Side-chain substitutions in a minibinder against a Micromonospora anti-anti-sigma factor

The target is an anti-anti-sigma factor from Micromonospora, with this sequence: MFSIRSSGAGLAPRTLHLSGELDMAVSGHLRDAVERTLAATSTQWLIVDLQDTTLIDSGAVKEFVDVHRFAARQGRVLILHNANGIVAEVLRVTGVAATLGRPANRPTGTIYGSPTGR

The starting minibinder, which serves as the first template, is: PPLTEEEKRRLRRRARRLMDQLERILELPPGGDARFFRIKREVMRTIAEFDEPDDEVYRLMRRLDVLYDRFRRNQERERRRRGGGRR

All structures and binding effects described here come from computation rather than measurement.

In step 1, R14M, in the binder's first helix, is predicted to preserve affinity for the target. The arginine has no steady partner, while the methionine rests against target Y112. A flexible nonpolar side chain suits an aromatic neighbour, but this contact brings no evident benefit, and the template keeps R14.

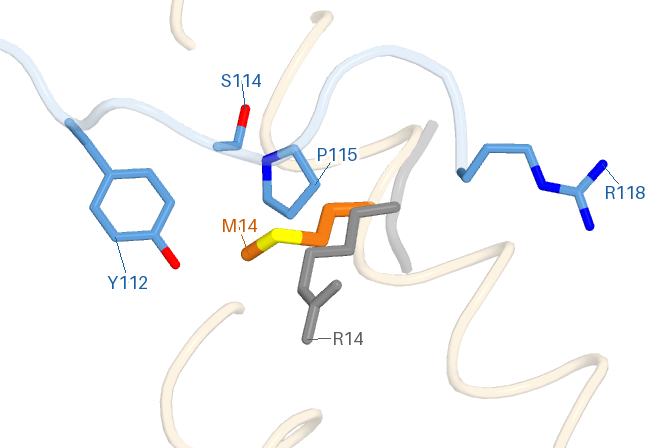
R14M is shown with target Y112, S114, P115 and R118, with the old side chain in gray, the new one in orange and target residues in blue. Each close-up shows one of several predicted models, with close polar atoms joined by dashes; the discussion ignores those that don't recur across predictions.

Step 2 examines E49Y, in the second helix, and modelled binding is essentially unaffected. The glutamate makes no lasting contact, whereas the tyrosine lies against target P103 and P107. The pose shifts, adding salt bridges from binder E7 to target R106 and from binder D51 to target R102, and binder R14 meets target I111. These contacts do not explain why the result is merely level. The substitution is not kept.

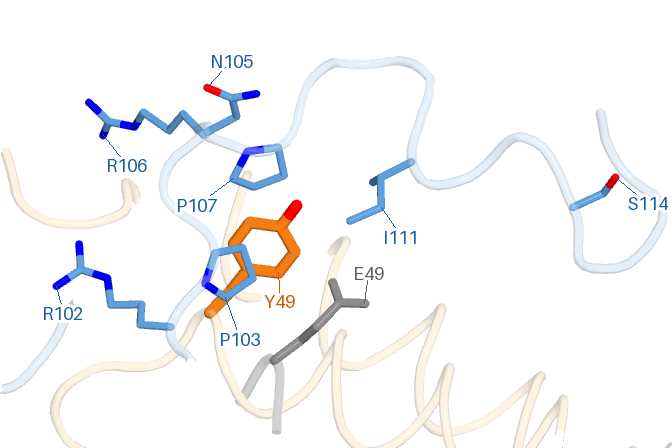
E49Y is shown with target R102, P103, R106, P107 and I111.

With P53F in step 3, binding is expected to stay level with the template. The proline, in the loop between the second and third helices, touches target H81, and phenylalanine reaches target I47 as well. The binder moves, however, and its D69 loses a hydrogen bond to target S42. The gain and loss may offset each other, and the template is unchanged.

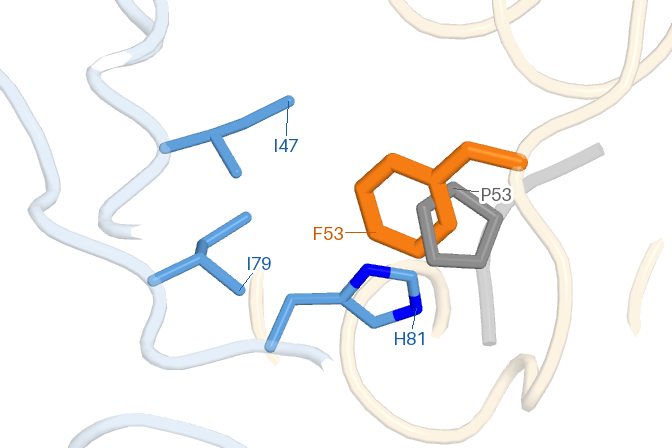
P53F is shown with target I47, I79 and H81.

In step 4, Y68K, in the third helix, is predicted to reduce affinity. The tyrosine lies against target Q44, and the lysine variant cannot be placed on the target with confidence. A broad ring probably covers the glutamine better than a slender, charged chain can. Y68 stays.

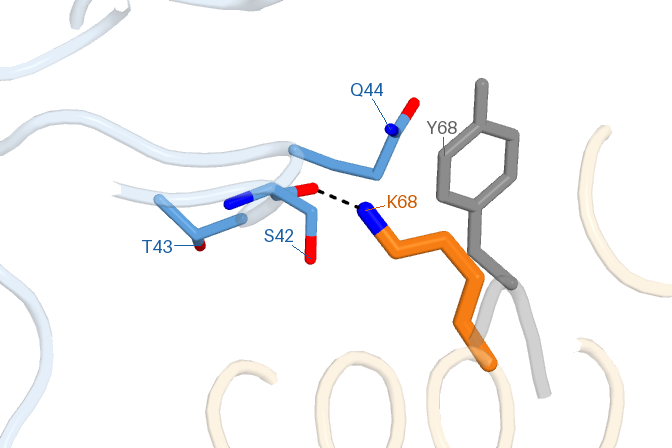
Y68K is shown with target S42, T43 and Q44.

Step 5 examines D65L, also in the third helix, and computed binding is diminished. The aspartate sits against target T43 and hydrogen-bonds both to that residue and to the backbone of target Q44. Leucine has a similar branched shape, but its side chain cannot form hydrogen bonds, which may be why the variant has no dependable pose. The template retains D65.

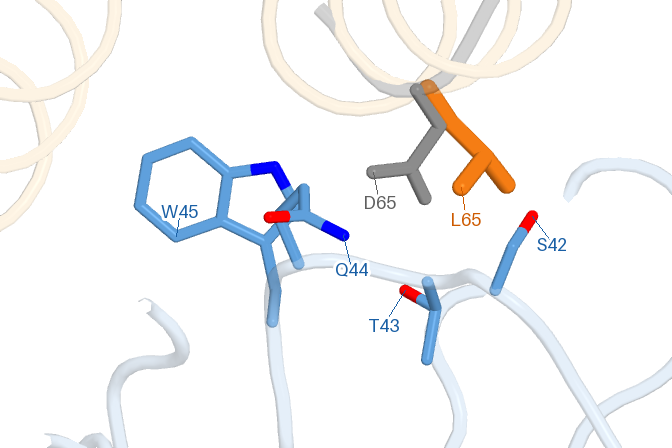
D65L, laid onto the template's pose, is shown with target S42, T43, Q44 and W45.

With M44L in step 6, binding is expected to decrease relative to the template. From the second helix, the methionine touches target Q44, W45, R76 and V77, while the leucine variant's placement is uncertain. Both side chains are nonpolar, so shape is the likelier issue: leucine is shorter and branches nearer the backbone. It is not adopted.

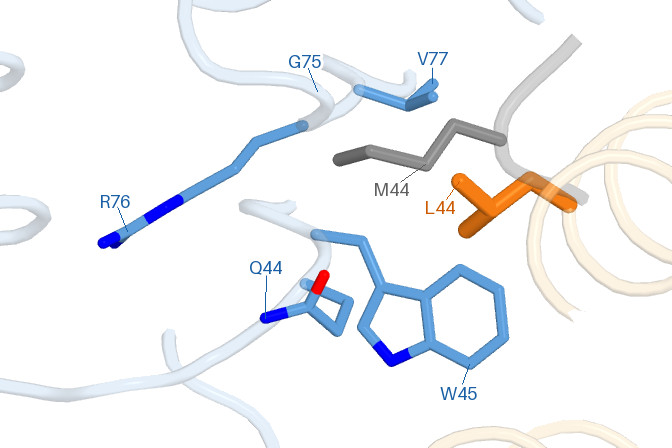
Binder M44L is shown with target Q44, W45, G75, R76 and V77.

In step 7, V43M, in the second helix, is predicted to lower affinity. The valine only grazes target W45, and the methionine variant yields no reliable complex. So slight a contact does not account for the result, though a longer side chain could disturb the binder's own packing. V43 is retained.

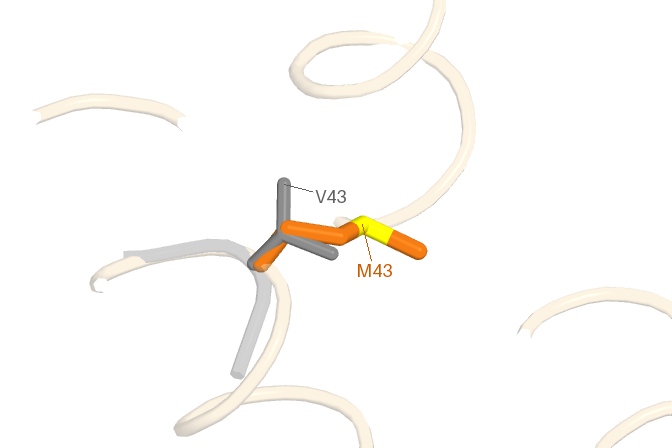
V43M is laid onto the template's pose, with no target residue near enough to be drawn.

Step 8 examines P1E, at the binder's amino terminus, and predicted binding is about the same. Neither proline nor glutamate holds a steady contact with the target, so the added charge appears to have nothing to act on. The template keeps P1.

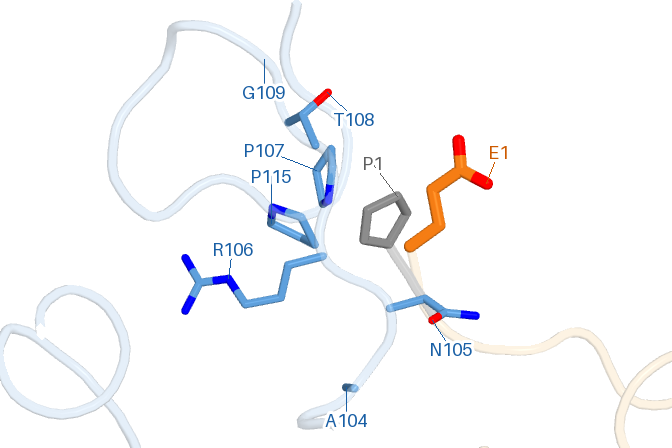
P1E is shown with target A104 through G109 and P115.

With M44Q in step 9, binding is expected to increase greatly over the template. In a shifted pose, the glutamine keeps methionine's packing against target W45 and V77, gives up that against target Q44 and R76, and forms a hydrogen bond to the backbone of target G75. The likely advantage is that it combines a slim, methionine-like stem with an amide tip able to pair with the target's main chain. Leucine offers neither feature. M44Q enters the template.

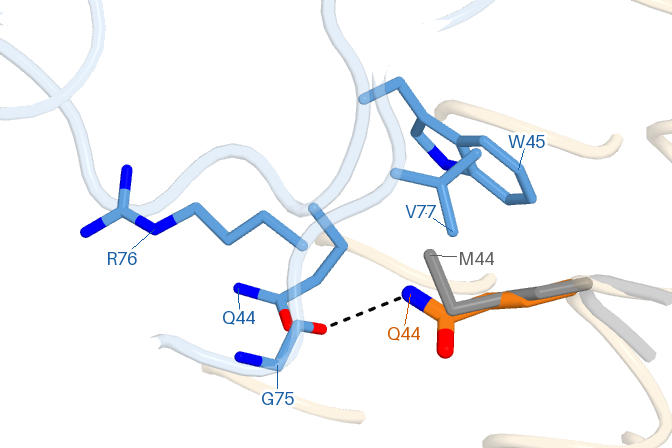
Binder M44Q is shown with target Q44, W45, G75, R76 and V77.

In step 10, K40Y is predicted to reduce affinity sharply compared with this new template. The lysine, one helical turn from binder Q44, lies along target Q44 and hydrogen-bonds to it and to the backbone of target G75. With tyrosine, no convincing pose emerges. A rigid ring presumably cannot follow the path that brings lysine's amino group to these partners. K40 stays.

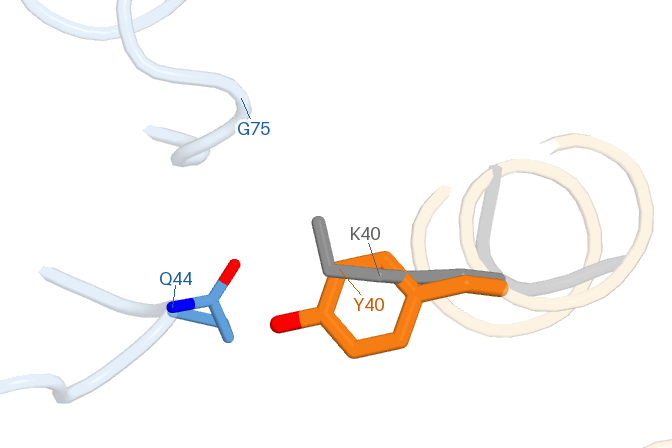
K40Y, laid onto the template's pose, is shown with target Q44 and G75.

Step 11 examines A48L, in the second helix, and modelled binding is enhanced. Alanine has no consistent contact, whereas leucine reaches V77 and I79 on a target strand. The pose adjusts, and binder R72 gains packing and a hydrogen bond with target S42 relative to the template. Covering nonpolar strand residues with a matching side chain is the simplest explanation, although the repositioning may contribute. A48L is carried forward with M44Q.

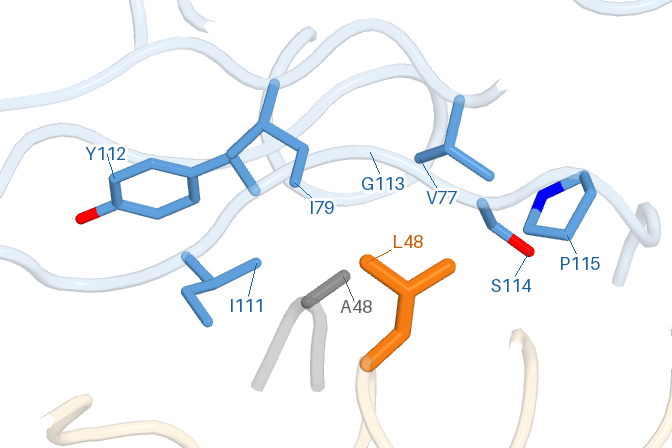
A48L is shown with target V77, I79 and I111 through P115.

With D65F in step 12, binding is expected to fall far below that of the template. Phenylalanine cannot replace the aspartate's hydrogen bonds to target T43 and the backbone of target Q44, and the variant finds no trustworthy placement. Together with D65L, this suggests that nonpolar bulk is a poor exchange for polar pairing at this target loop. The substitution is dropped.

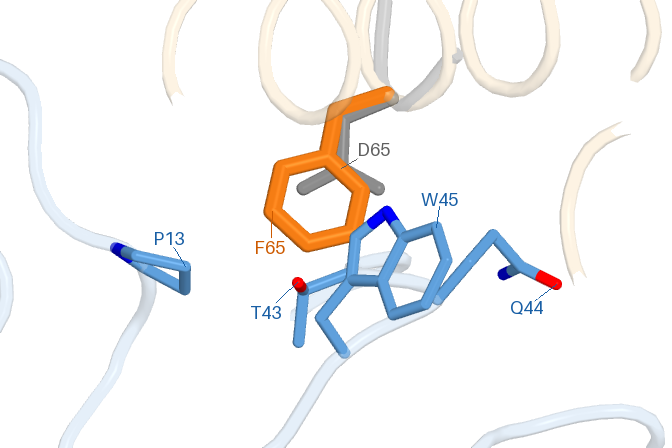
D65F, laid onto the template's pose, is shown with target P13, T43, Q44 and W45.

In step 13, D65H is predicted to weaken affinity greatly. In a shifted pose, histidine touches target L11, S42 and T43, with hydrogen bonds to S42 and to the backbones of L11 and T43. Binder R62, L64 and V66 gain contact with target A12, Q44 and L11, respectively. However, the aspartate's original bonds to target T43 and the Q44 backbone are gone, as is the bond from binder R72 to target S42.

Taken together, the replacements at position 65 suggest that this loop favors a compact carboxylate in a particular geometry, and that other contacts nearby do not make up for it. D65 remains in the template.

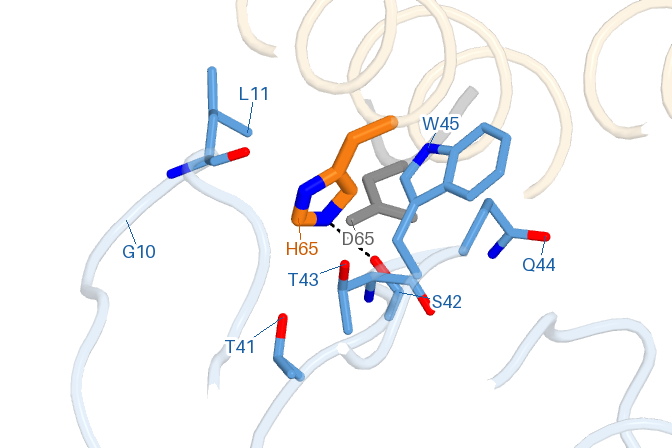
D65H is shown with target L11, S42, T43, Q44 and W45.

Step 14 examines M61Y, in the third helix, and computed binding is severely diminished. The methionine fits against target P13 and W45 while its backbone hydrogen-bonds to W45. The tyrosine variant cannot be positioned reliably, perhaps because a wide, stiff ring crowds a space to which methionine can adapt. M61 is kept.

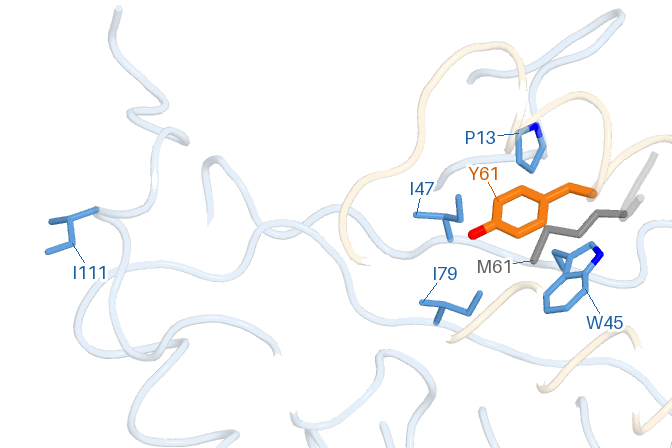
M61Y is shown with target P13, W45, I47, I79 and I111.

With binder Q44L in step 15, binding is expected to drop steeply relative to the template. Glutamine contacts target W45 and V77 and bonds to the backbone of target G75, a bond that leucine's side chain cannot make. As in step 6, the leucine variant's pose is uncertain. The predicted order here is glutamine, then methionine, then leucine, consistent with a benefit from both reach and a polar tip. The template retains glutamine.

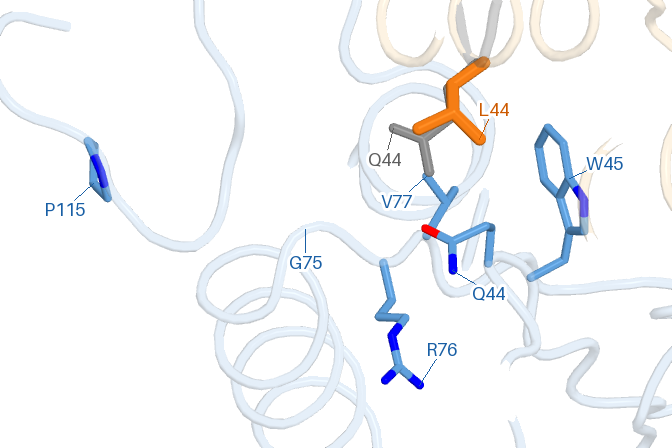
Binder Q44L is shown with target Q44, W45, G75, R76 and V77.

In step 16, P53I is predicted to enhance affinity greatly. Where proline touches only target H81, isoleucine lies against target I47, I79 and H81, and its backbone hydrogen-bonds to H81. As the pose shifts, binder M61, R62 and V66 gain contact with target I47, A12 and L11, respectively, while binder D69 and R72 lose their hydrogen bonds to target S42.

Removing proline frees the backbone, but phenylalanine does that too without benefit, so isoleucine's branched aliphatic shape probably matters. The comparison is imperfect, because step 3 uses a template without M44Q/A48L. P53I joins the template.

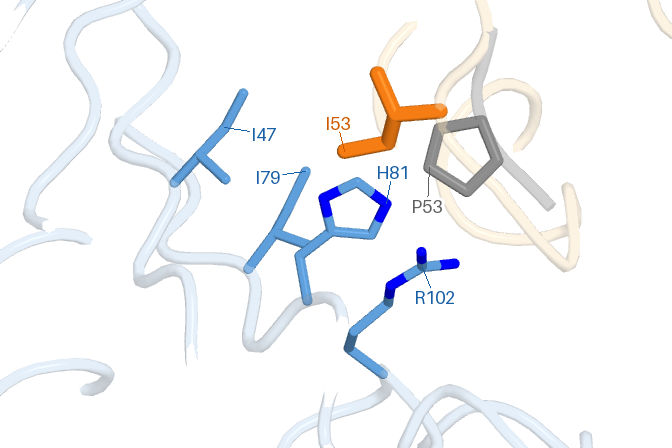
P53I is shown with target I47, I79, H81 and R102, with the old binder laid onto the new pose.

Step 17 examines M61Y on the updated template, and modelled binding is greatly diminished. The methionine now touches target I47 as well as P13 and W45, and keeps its backbone bond to W45. Tyrosine again leaves the complex without a dependable pose, which supports the idea that the ring fits this site poorly. M61 stays.

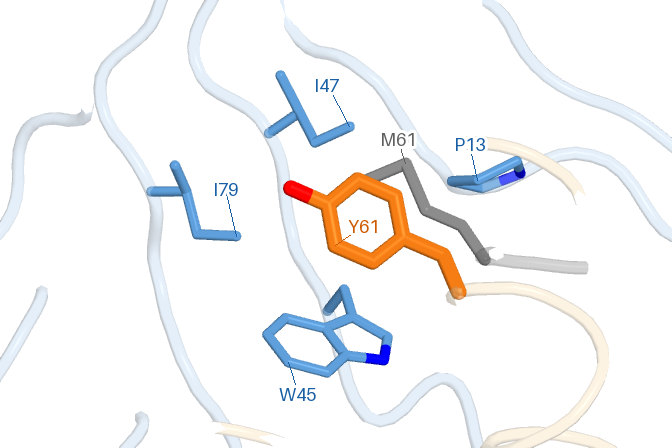
M61Y is shown with target P13, W45, I47 and I79.

The best design overall is M44Q/A48L/P53I, which has a confidently modelled interface and is predicted to bind far better than the start: PPLTEEEKRRLRRRARRLMDQLERILELPPGGDARFFRIKREVQRTILEFDEIDDEVYRLMRRLDVLYDRFRRNQERERRRRGGGRR

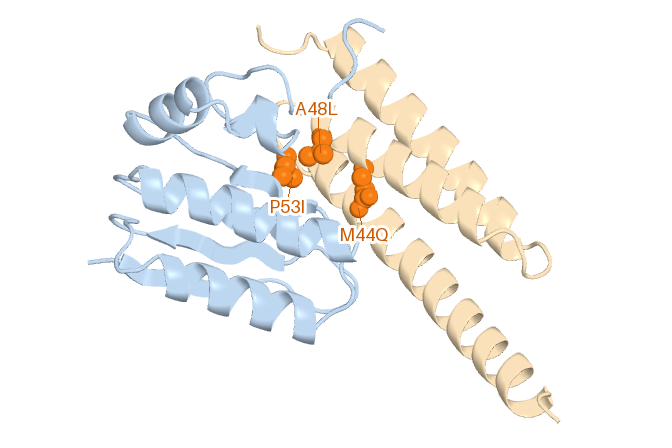
The whole final complex is shown with the target in pale blue, the binder in pale orange and the side chains that differ from the start as orange spheres.

The predictions favor a binder that covers the target's strand residues W45, I47, V77 and I79 with nonaromatic, nonpolar side chains. Binder I47, M61 and L64 gather around target W45, and leucine at 48 and isoleucine at 53 extend that cover toward target I79 and H81. Along the adjoining target loops, they favor closely matched polar groups: binder K40 and Q44 reaching the backbone of target G75, and binder D65 pairing with target T43 and the Q44 backbone. The ring of binder Y68 is preferred to lysine against target Q44.

On the binder, the predictions argue against tyrosine at 40 or 61, methionine at 43, leucine at 44, and leucine, phenylalanine or histidine at 65. Added contacts with the target's carboxy-terminal stretch bring no computed benefit, and the best design does without hydrogen bonds to target S42.